A histidine sits in the first helix of our target, a bacterial MmgE/PrpD family protein, offering both a ring to lean against and nitrogens for hydrogen bonds. We approach it with a 71-residue, three-helix minibinder. All structures here are computed, and each mutation's effect is deduced from how a structure predictor scores the interface, not from experiment.

The target reads: MREVLEAMIMAHEIQGVIALENSFNRVGLDHVFLVKLASTAVVAKLYKLPRERIMAAISQAIVDGQALRTYRHAPNAGSRKSWAAGDATSRAVRLVDITRRGEMGIPGALSAPQWGFYDVLFSHTNKDLALNLQTSAVLLSSVSLAVT

Our starting binder reads: SRKPTREEMRRRMRRGFREAKKAKNKLELIVRLLATDSSILTDLIDAEDFSRSDFRLQFEVLREVLREVFS

Predicted complex (target, then binder):
């Protein structure tokens, strides 16, 4: 029970802290990205993986395809929101299963020039998004702190 | 879409957490709990006026329902 409570607290903190500092709907992403990210960290920690393997799993969650917000807004609102979070948690389990078996991490997943998460999703043509890049750099630090 | 109320969050969590108790192992249990809690949290985050008090309220409800269902 204690381990369950700690897992829920950690996942809750990762999602909430990042959501309070970042607005992913401004770039068209669904917040289930945060579910996948937090669940990946929690599941990796449940396997008692060393920090480096946890960060490897998290990097794969960042490289992974990210959900769009289309299904949350008229005229395309639909039933996906009833299962989208469970889909993200299931994906997280698979990503941890892959990485715990030896798959490498992707160290440049977040900040690689041109091809990283920030450059692909936060266009350089929008100054407001450039300011959010500084805030989003806290994203990896927050997850790293939560898993230590 | 509109924020779930405290009562709606509690109701959804209680229902989902009781279903999660049927899990066959700890990993399945935690994954099902995460799916339930995160579904509610994403609804809060999706609201135009998501705030630290919303985050804190959800966390309070989470702790209350965990204690209720698993005590």
């Amino acid at each position: 029970m204690r381990e369950v409570l700690e897992a829920m607290i950690m996942a809750h903190e990762i999602q909430g802290v990042i959501a309070l500092e970042n607005s992913f709907n401004r770039v068209g992403l669904d917040h289930v990205f945060l579910v996948k990210l937090a669940s990946t960290a929690v599941v990796a920690k449940l396997y008692k993986l060393p920090r480096e393997r946890i960060m490897a799993a998290i990097s794969q969650a960042i490289v992974d395809g990210q959900a769009l917000r289309t299904y949350r807004h008229a005229p395309n609102a639909g039933s996906r929101k009833s299962w989208a979070a469970g889909d993200a948690t299931s994906r997280a389990v698979r990503l941890v299963d892959i990485t715990r078996r030896g798959e490498m991490g992707i160290p440049g997943a977040l900040s690689a020039p041109q091809w990283g998460f920030y450059d692909v999703l936060f266009s350089h043509t929008n100054k407001d998004l450039a300011l959010n890049l500084q805030t989003s750099a806290v994203l990896l630090s927050s997850v790293s702190l939560a898993v230590t | 879409s509109r924020k779930p109320t405290r009562e709606e969050m509690r109701r959804r969590m209680r229902r989902g957490f009781r279903e999660a108790k049927k899990a066959k192992n700890k990993l399945e249990l935690i994954v099902r709990l995460l799916a339930t809690d995160s579904s509610i949290l994403t609804d809060l985050i999706d609201a135009e006026d998501f705030s630290r008090s919303d985050f804190r309220l959800q966390f309070e409800v989470l702790r209350e329902v965990l204690r209720e269902v698993f005590s």

That histidine is His12. Mutations are always in the binder, and the residues they contact are the target's. We compare each mutant with the reference, the best design so far.

We begin with D37L and F55H. Asp37, in the binder's second helix, touches the target's Met8 and hydrogen-bonds to His12; Phe55, in the third, lies against His12, Glu13, Gly16 and Leu20. The mutant is superior by the score and becomes the reference. Leu37 rests on Met8 and His12, while His55 keeps the old ring's neighbours and adds hydrogen bonds to His12. Removing a charge beside methionine and supplying a polar partner elsewhere could both help.

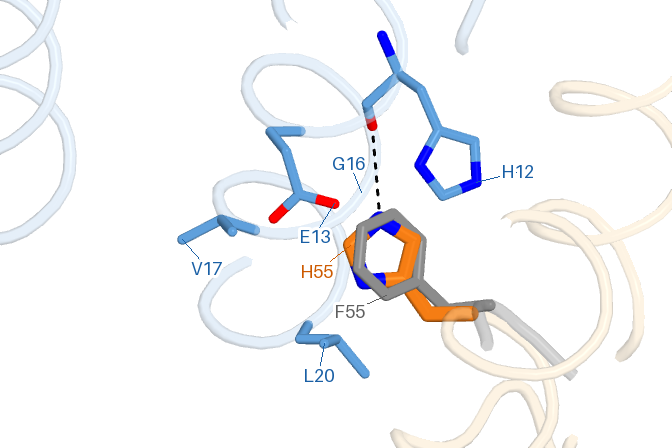
F55H with the target's His12, Glu13, Gly16 and Leu20, the old side chain in gray, the new in orange and the target's residues in blue. In every panel, a dashed line is a polar contact in that particular model; the discussion ignores those that don't recur across predictions.

Next come L34K and L41F, both in the second helix. Leu34 nestles among the target's Met8, Ser39 and Val42, and Leu41 meets His12 and Gln15. By the score, this is far inferior. Lys34 leaves those neighbours for Thr89 and a hydrogen bond to Gln15, while Phe41 spreads to Gly16 and Ala19. Vacating a largely hydrophobic niche probably costs, though the larger ring may also crowd the interface.

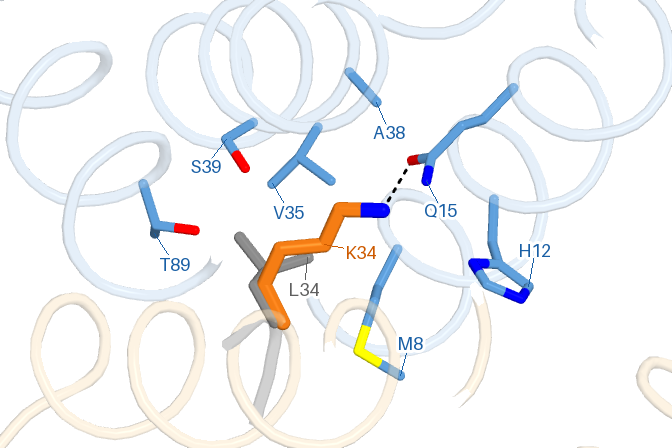
L34K among the target's Met8, Gln15, Ser39 and Thr89.

Now take D46E and S51V. Asp46 forms a salt bridge with the target's Arg69, and Ser51, in a loop, only grazes Leu20. The score is about level, so the reference stays. Glu46 keeps the bridge and hydrogen-bonds to His31, but lies near the negative Asp30, which may offset the gain. Val51 remains peripheral.

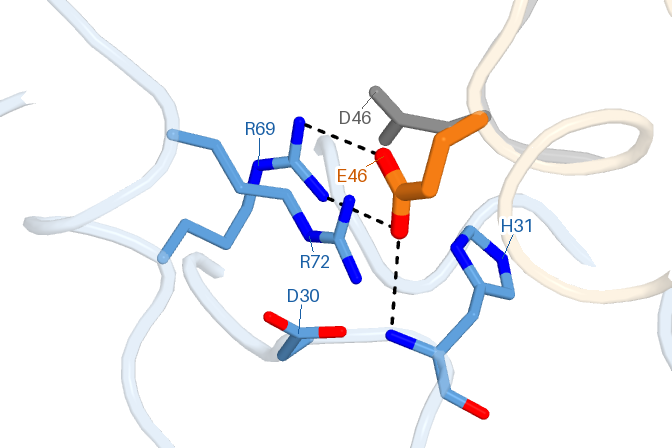
D46E with the target's Asp30, His31, Arg69 and Arg72.

In the third helix we try Q58S and L66M. Gln58 leans on the target's His12, and Leu66 on Leu5 and Met8. This pair scores as superior, and both mutations join the reference. Ser58 hydrogen-bonds to His12, although the binder's His55 gives up a backbone bond to it. Met66 keeps the same partners. The short hydroxyl may suit the histidine, or flexible methionine may fit better; we cannot separate them.

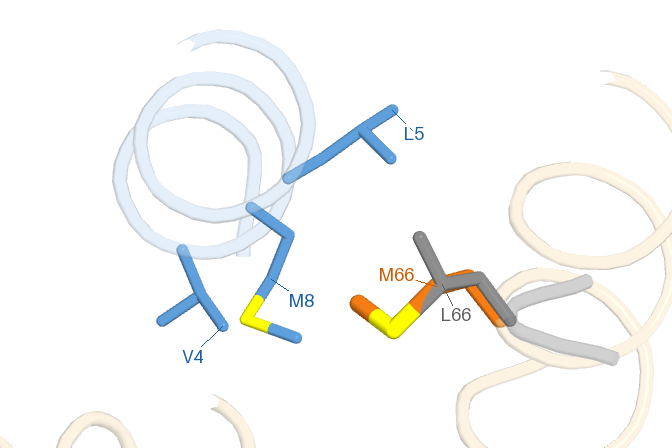
L66M beside the target's Val4, Leu5 and Met8.

F50Y and R52K alter the loop and the start of the third helix. Phe50 covers the target's Ala19 and Leu20, and Arg52 also touches Leu20. The score hardly moves. Both replacements keep those contacts, as we might expect of similar side chains, while the binder's His55 trades hydrogen bonds with His12 for one with Glu13.

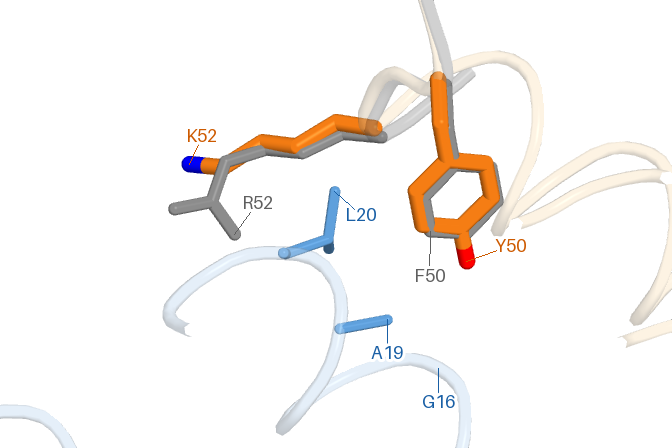
F50Y and R52K near the target's Gly16, Ala19 and Leu20.

What about S38G and T42L, in the second helix? Ser38 hydrogen-bonds to the target's Gln15 and touches Val35; Thr42 sits against His31. The result is comparable to the reference. Gly38 loses the hydrogen bond, and Leu42 reaches Val32 as well as His31. Either that bond matters little or the added packing compensates.

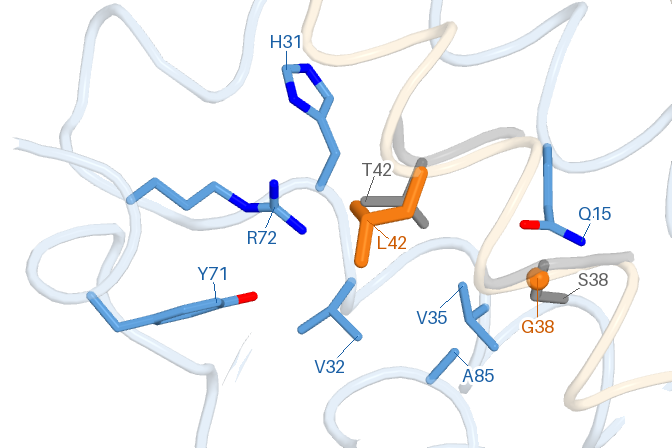
S38G and T42L with the target's Gln15, His31, Val32 and Val35.

With F50G and F59V we replace two rings. Phe50 lies over the target's Ala19 and Leu20, while Phe59, in the third helix, contacts Ile9 and His12. The mutant is inferior by a wide margin. Gly50 has no lasting contact, and Val59 keeps His12 but loses Ile9. Both changes uncover hydrophobic surface, so either could be responsible.

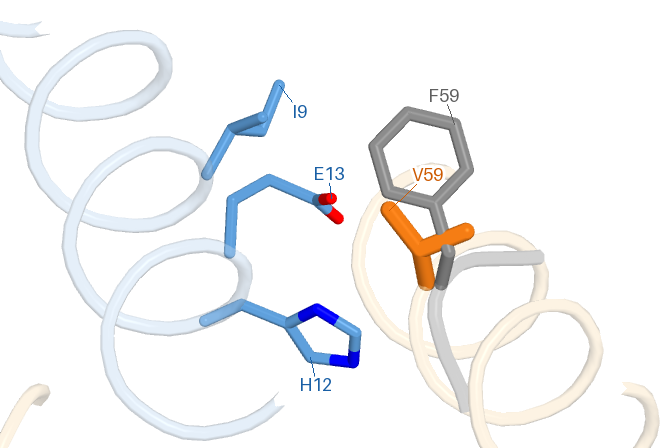
F59V beside the target's Ile9, His12 and Glu13.

L29A and L34A trim the second helix. Leu29 just brushes the target's Val4, whereas Leu34 sits against Met8, Ser39 and Val42. The score marks this as greatly inferior. Ala29 loses touch, Ala34 makes only faint contacts, and the binder's Asp43 loses its salt bridge to Arg72. An unfilled niche at 34 is the likelier cause, though Leu29 might support the binder's own fold.

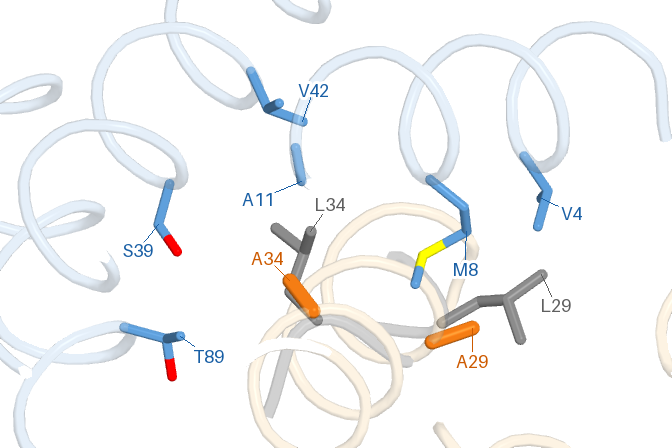
L29A and L34A near the target's Val4, Met8, Ser39 and Val42.

In the loop we make F50V and S51W. Phe50 rests on the target's Ala19 and Leu20, and Ser51 skims Leu20. This mutant comes out inferior. Neither Val50 nor Trp51 does more than skim Leu20, so a ring one position along does not replace the lost one. With tyrosine tolerated and glycine and valine in poorer mutants, position 50 seems to need a large side chain.

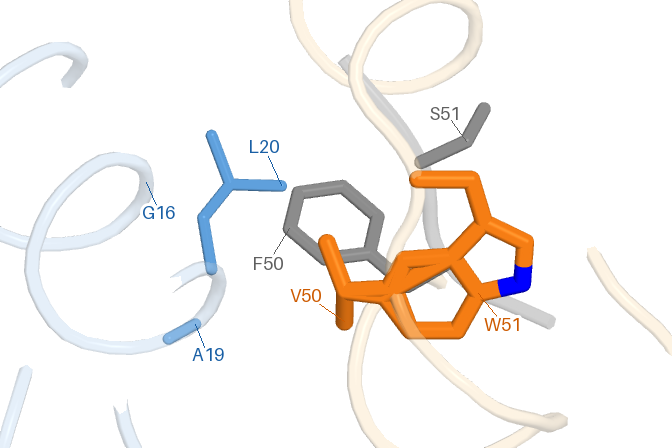
F50V and S51W with the target's Gly16, Ala19 and Leu20.

Consider I30V and F59Y. Ile30, in the second helix, touches the target's Val4, Ala7 and Leu46; Phe59 touches Ile9 and His12. The score is essentially unchanged. Val30 lets go of Ala7 only, and Tyr59 retains both partners, so most of the hydrophobic contact survives.

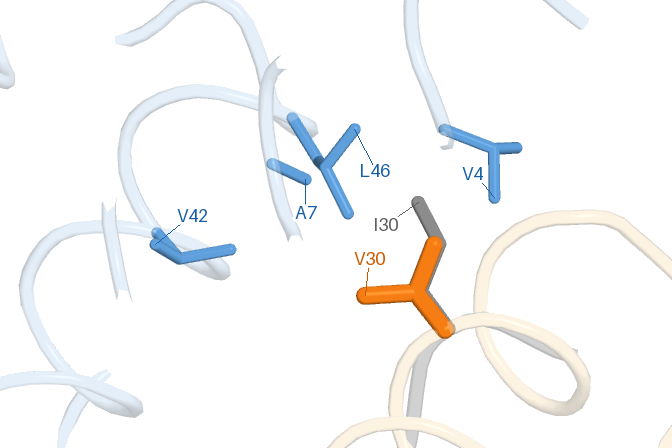
I30V among the target's Val4, Ala7, Val42 and Leu46.

We turn to K26W and S38E. Lys26, early in the second helix, makes a salt bridge with the target's Glu3 and touches Leu46, while Ser38 bonds to Gln15 beside Val35. By the score, the pair is inferior. Trp26 exchanges the bridge for contact with Tyr47, and the binder's Ile30 loses Val4 and Ala7. Glu38 hydrogen-bonds to Gln15, Ser39 and Thr89. Those bonds may not repay burying a charge, or tryptophan may displace the helix.

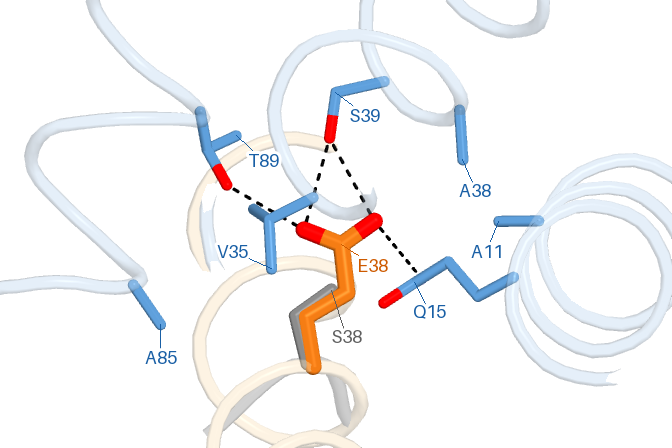
S38E with the target's Gln15, Val35, Ser39 and Thr89.

K26Q and L27M change adjacent residues. Both touch the target's Leu46, and Lys26 also pairs with Glu3. This mutant roughly ties the reference. Gln26 moves to Val4, and Met27 to Val43 and Tyr47. The salt bridge is gone, which suggests it contributes little at this edge.

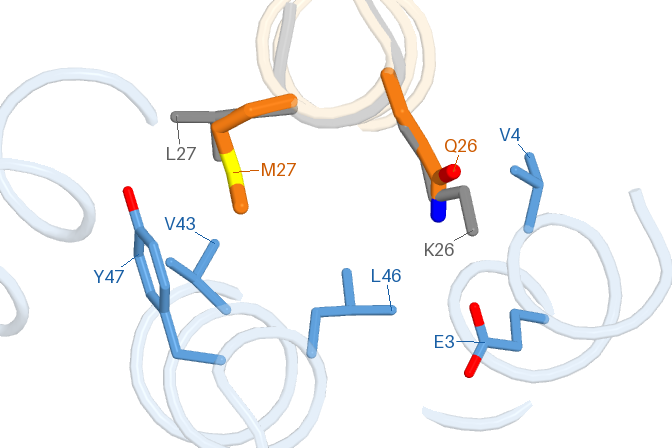
K26Q and L27M near the target's Glu3, Val4, Val43, Leu46 and Tyr47.

Now I30V comes with F59L. Ile30 contacts the target's Val4, Ala7 and Leu46, and Phe59 contacts Ile9 and His12. We see no real difference in score. Val30 again drops Ala7, but Leu59 holds both partners, so an aromatic ring appears optional at 59.

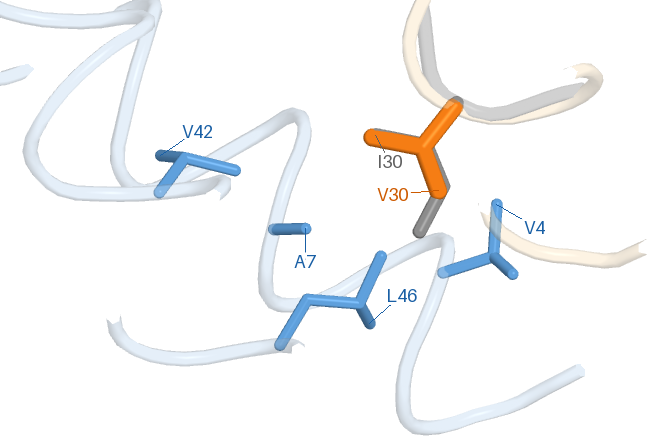
I30V beside the target's Val4, Ala7 and Leu46.

Pair I30V instead with L37A, where Ile30 has those same three neighbours and Leu37 lies on the target's Met8 and His12. The two designs score about alike. Val30 keeps all three this time, while Ala37 only brushes Met8. Leucine's bulk thus looks dispensable, hinting that our first gain came from removing aspartate or introducing His55.

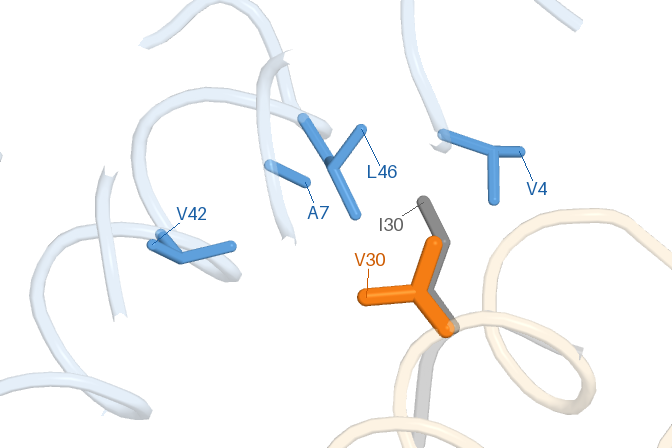
I30V with the target's Val4, Ala7, Val42 and Leu46.

K26T and F59L alter the lysine that meets the target's Glu3 and Leu46, and the ring against Ile9 and His12. The outcome is on a par with the reference. Thr26 makes no persistent contact, while Leu59 again reaches both partners. Position 26 apparently need not engage the target.

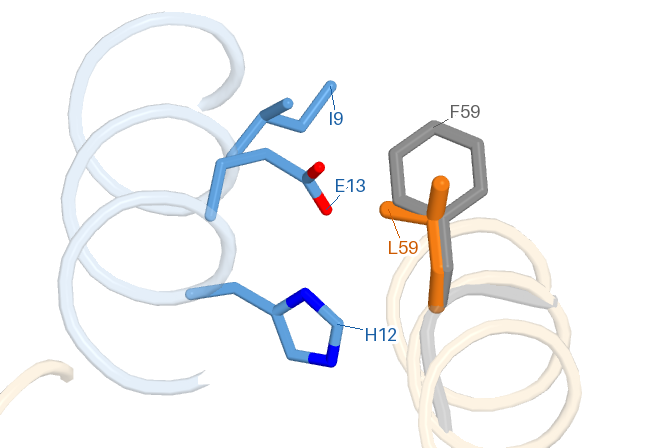
F59L next to the target's Ile9, His12 and Glu13.

Then we have L41V and F59I. Leu41 touches the target's His12 and Gln15; Phe59 touches His12 and Ile9. Here the score is far inferior. Val41 keeps its partners, but Ile59 swaps Ile9 for Glu13, and the binder's Asp43 loses its bridge to Arg72. Like valine, isoleucine branches near the backbone and misses Ile9, which the tolerated residues at 59 all reach. That may explain the drop, although Val41, also branched and less suited to a helix, could contribute.

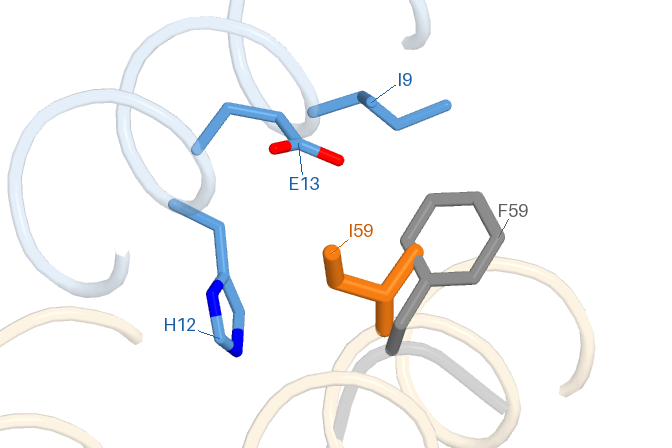
F59I with the target's Ile9, His12 and Glu13.

K26W now accompanies L34T. Lys26 contacts the target's Glu3 and Leu46, and Leu34 contacts Met8, Ser39 and Val42. The score rates the mutant inferior. Trp26 lies against Leu46 and Tyr47, while Thr34 only grazes its surroundings and misses Val42. An underfilled niche fits the other results at 34, but tryptophan has now appeared in two inferior mutants and may share responsibility.

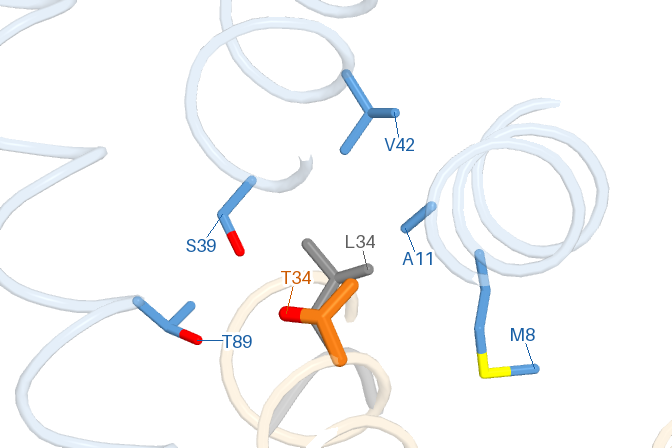
L34T among the target's Met8, Ala11, Ser39, Val42 and Thr89.

Take K26L and T42S, with Lys26 at the target's Glu3 and Leu46, and Thr42 against His31. The score stays about even. Leu26 keeps only Leu46, and Ser42 makes light contacts around His31. Neither the salt bridge nor close packing at 42 seems essential.

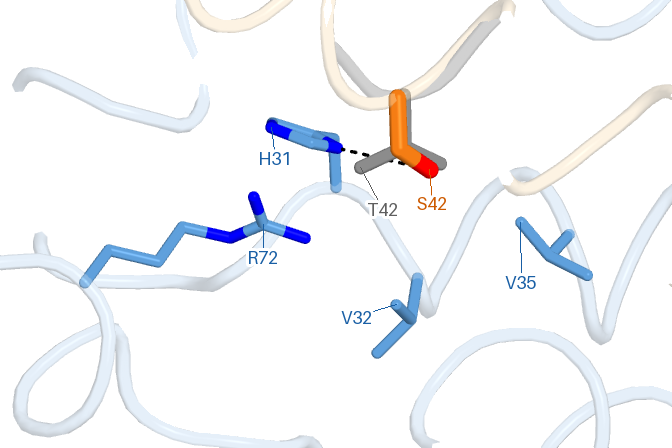
T42S near the target's His31, Val32, Val35 and Arg72.

Our best design overall therefore carries D37L, F55H, Q58S and L66M. It is superior to the start by the score, and its interface is predicted with confidence.

Its sequence is: SRKPTREEMRRRMRRGFREAKKAKNKLELIVRLLATLSSILTDLIDAEDFSRSDHRLSFEVLREVMREVFS

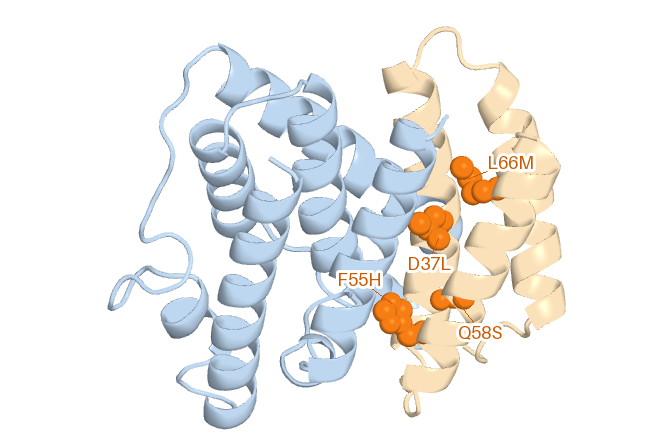
The final complex, with the target in pale blue, the binder in pale orange and the side chains that differ from the start as orange spheres.

So what does this target want? With the caution that every mutation came in a pair, the predictions favor hydrophobic cover along its first helix and polar partners for its His12. On the binder, that means leucine at 34 for the niche by Met8 and Val42, an aromatic ring at 50 over Ala19 and Leu20, and phenylalanine, tyrosine or leucine at 59 to reach Ile9. His55 and Ser58 supply hydrogen bonds to His12, alongside a nonpolar residue at 37 and methionine at 66. Leucine is the safest choice at 41, and isoleucine or valine serves at 30. Asp43 and Asp46 meet the target's Arg72 and Arg69, though their importance is untested.

The predictions leave room for variation at binder positions 26, 27 and 42. They argue against small or charged residues at 34, small ones at 50, and valine or isoleucine at 59, and more tentatively against tryptophan at 26 and glutamate at 38. Extra hydrogen bonds are not expected to strengthen binding when they come at the price of that hydrophobic fit.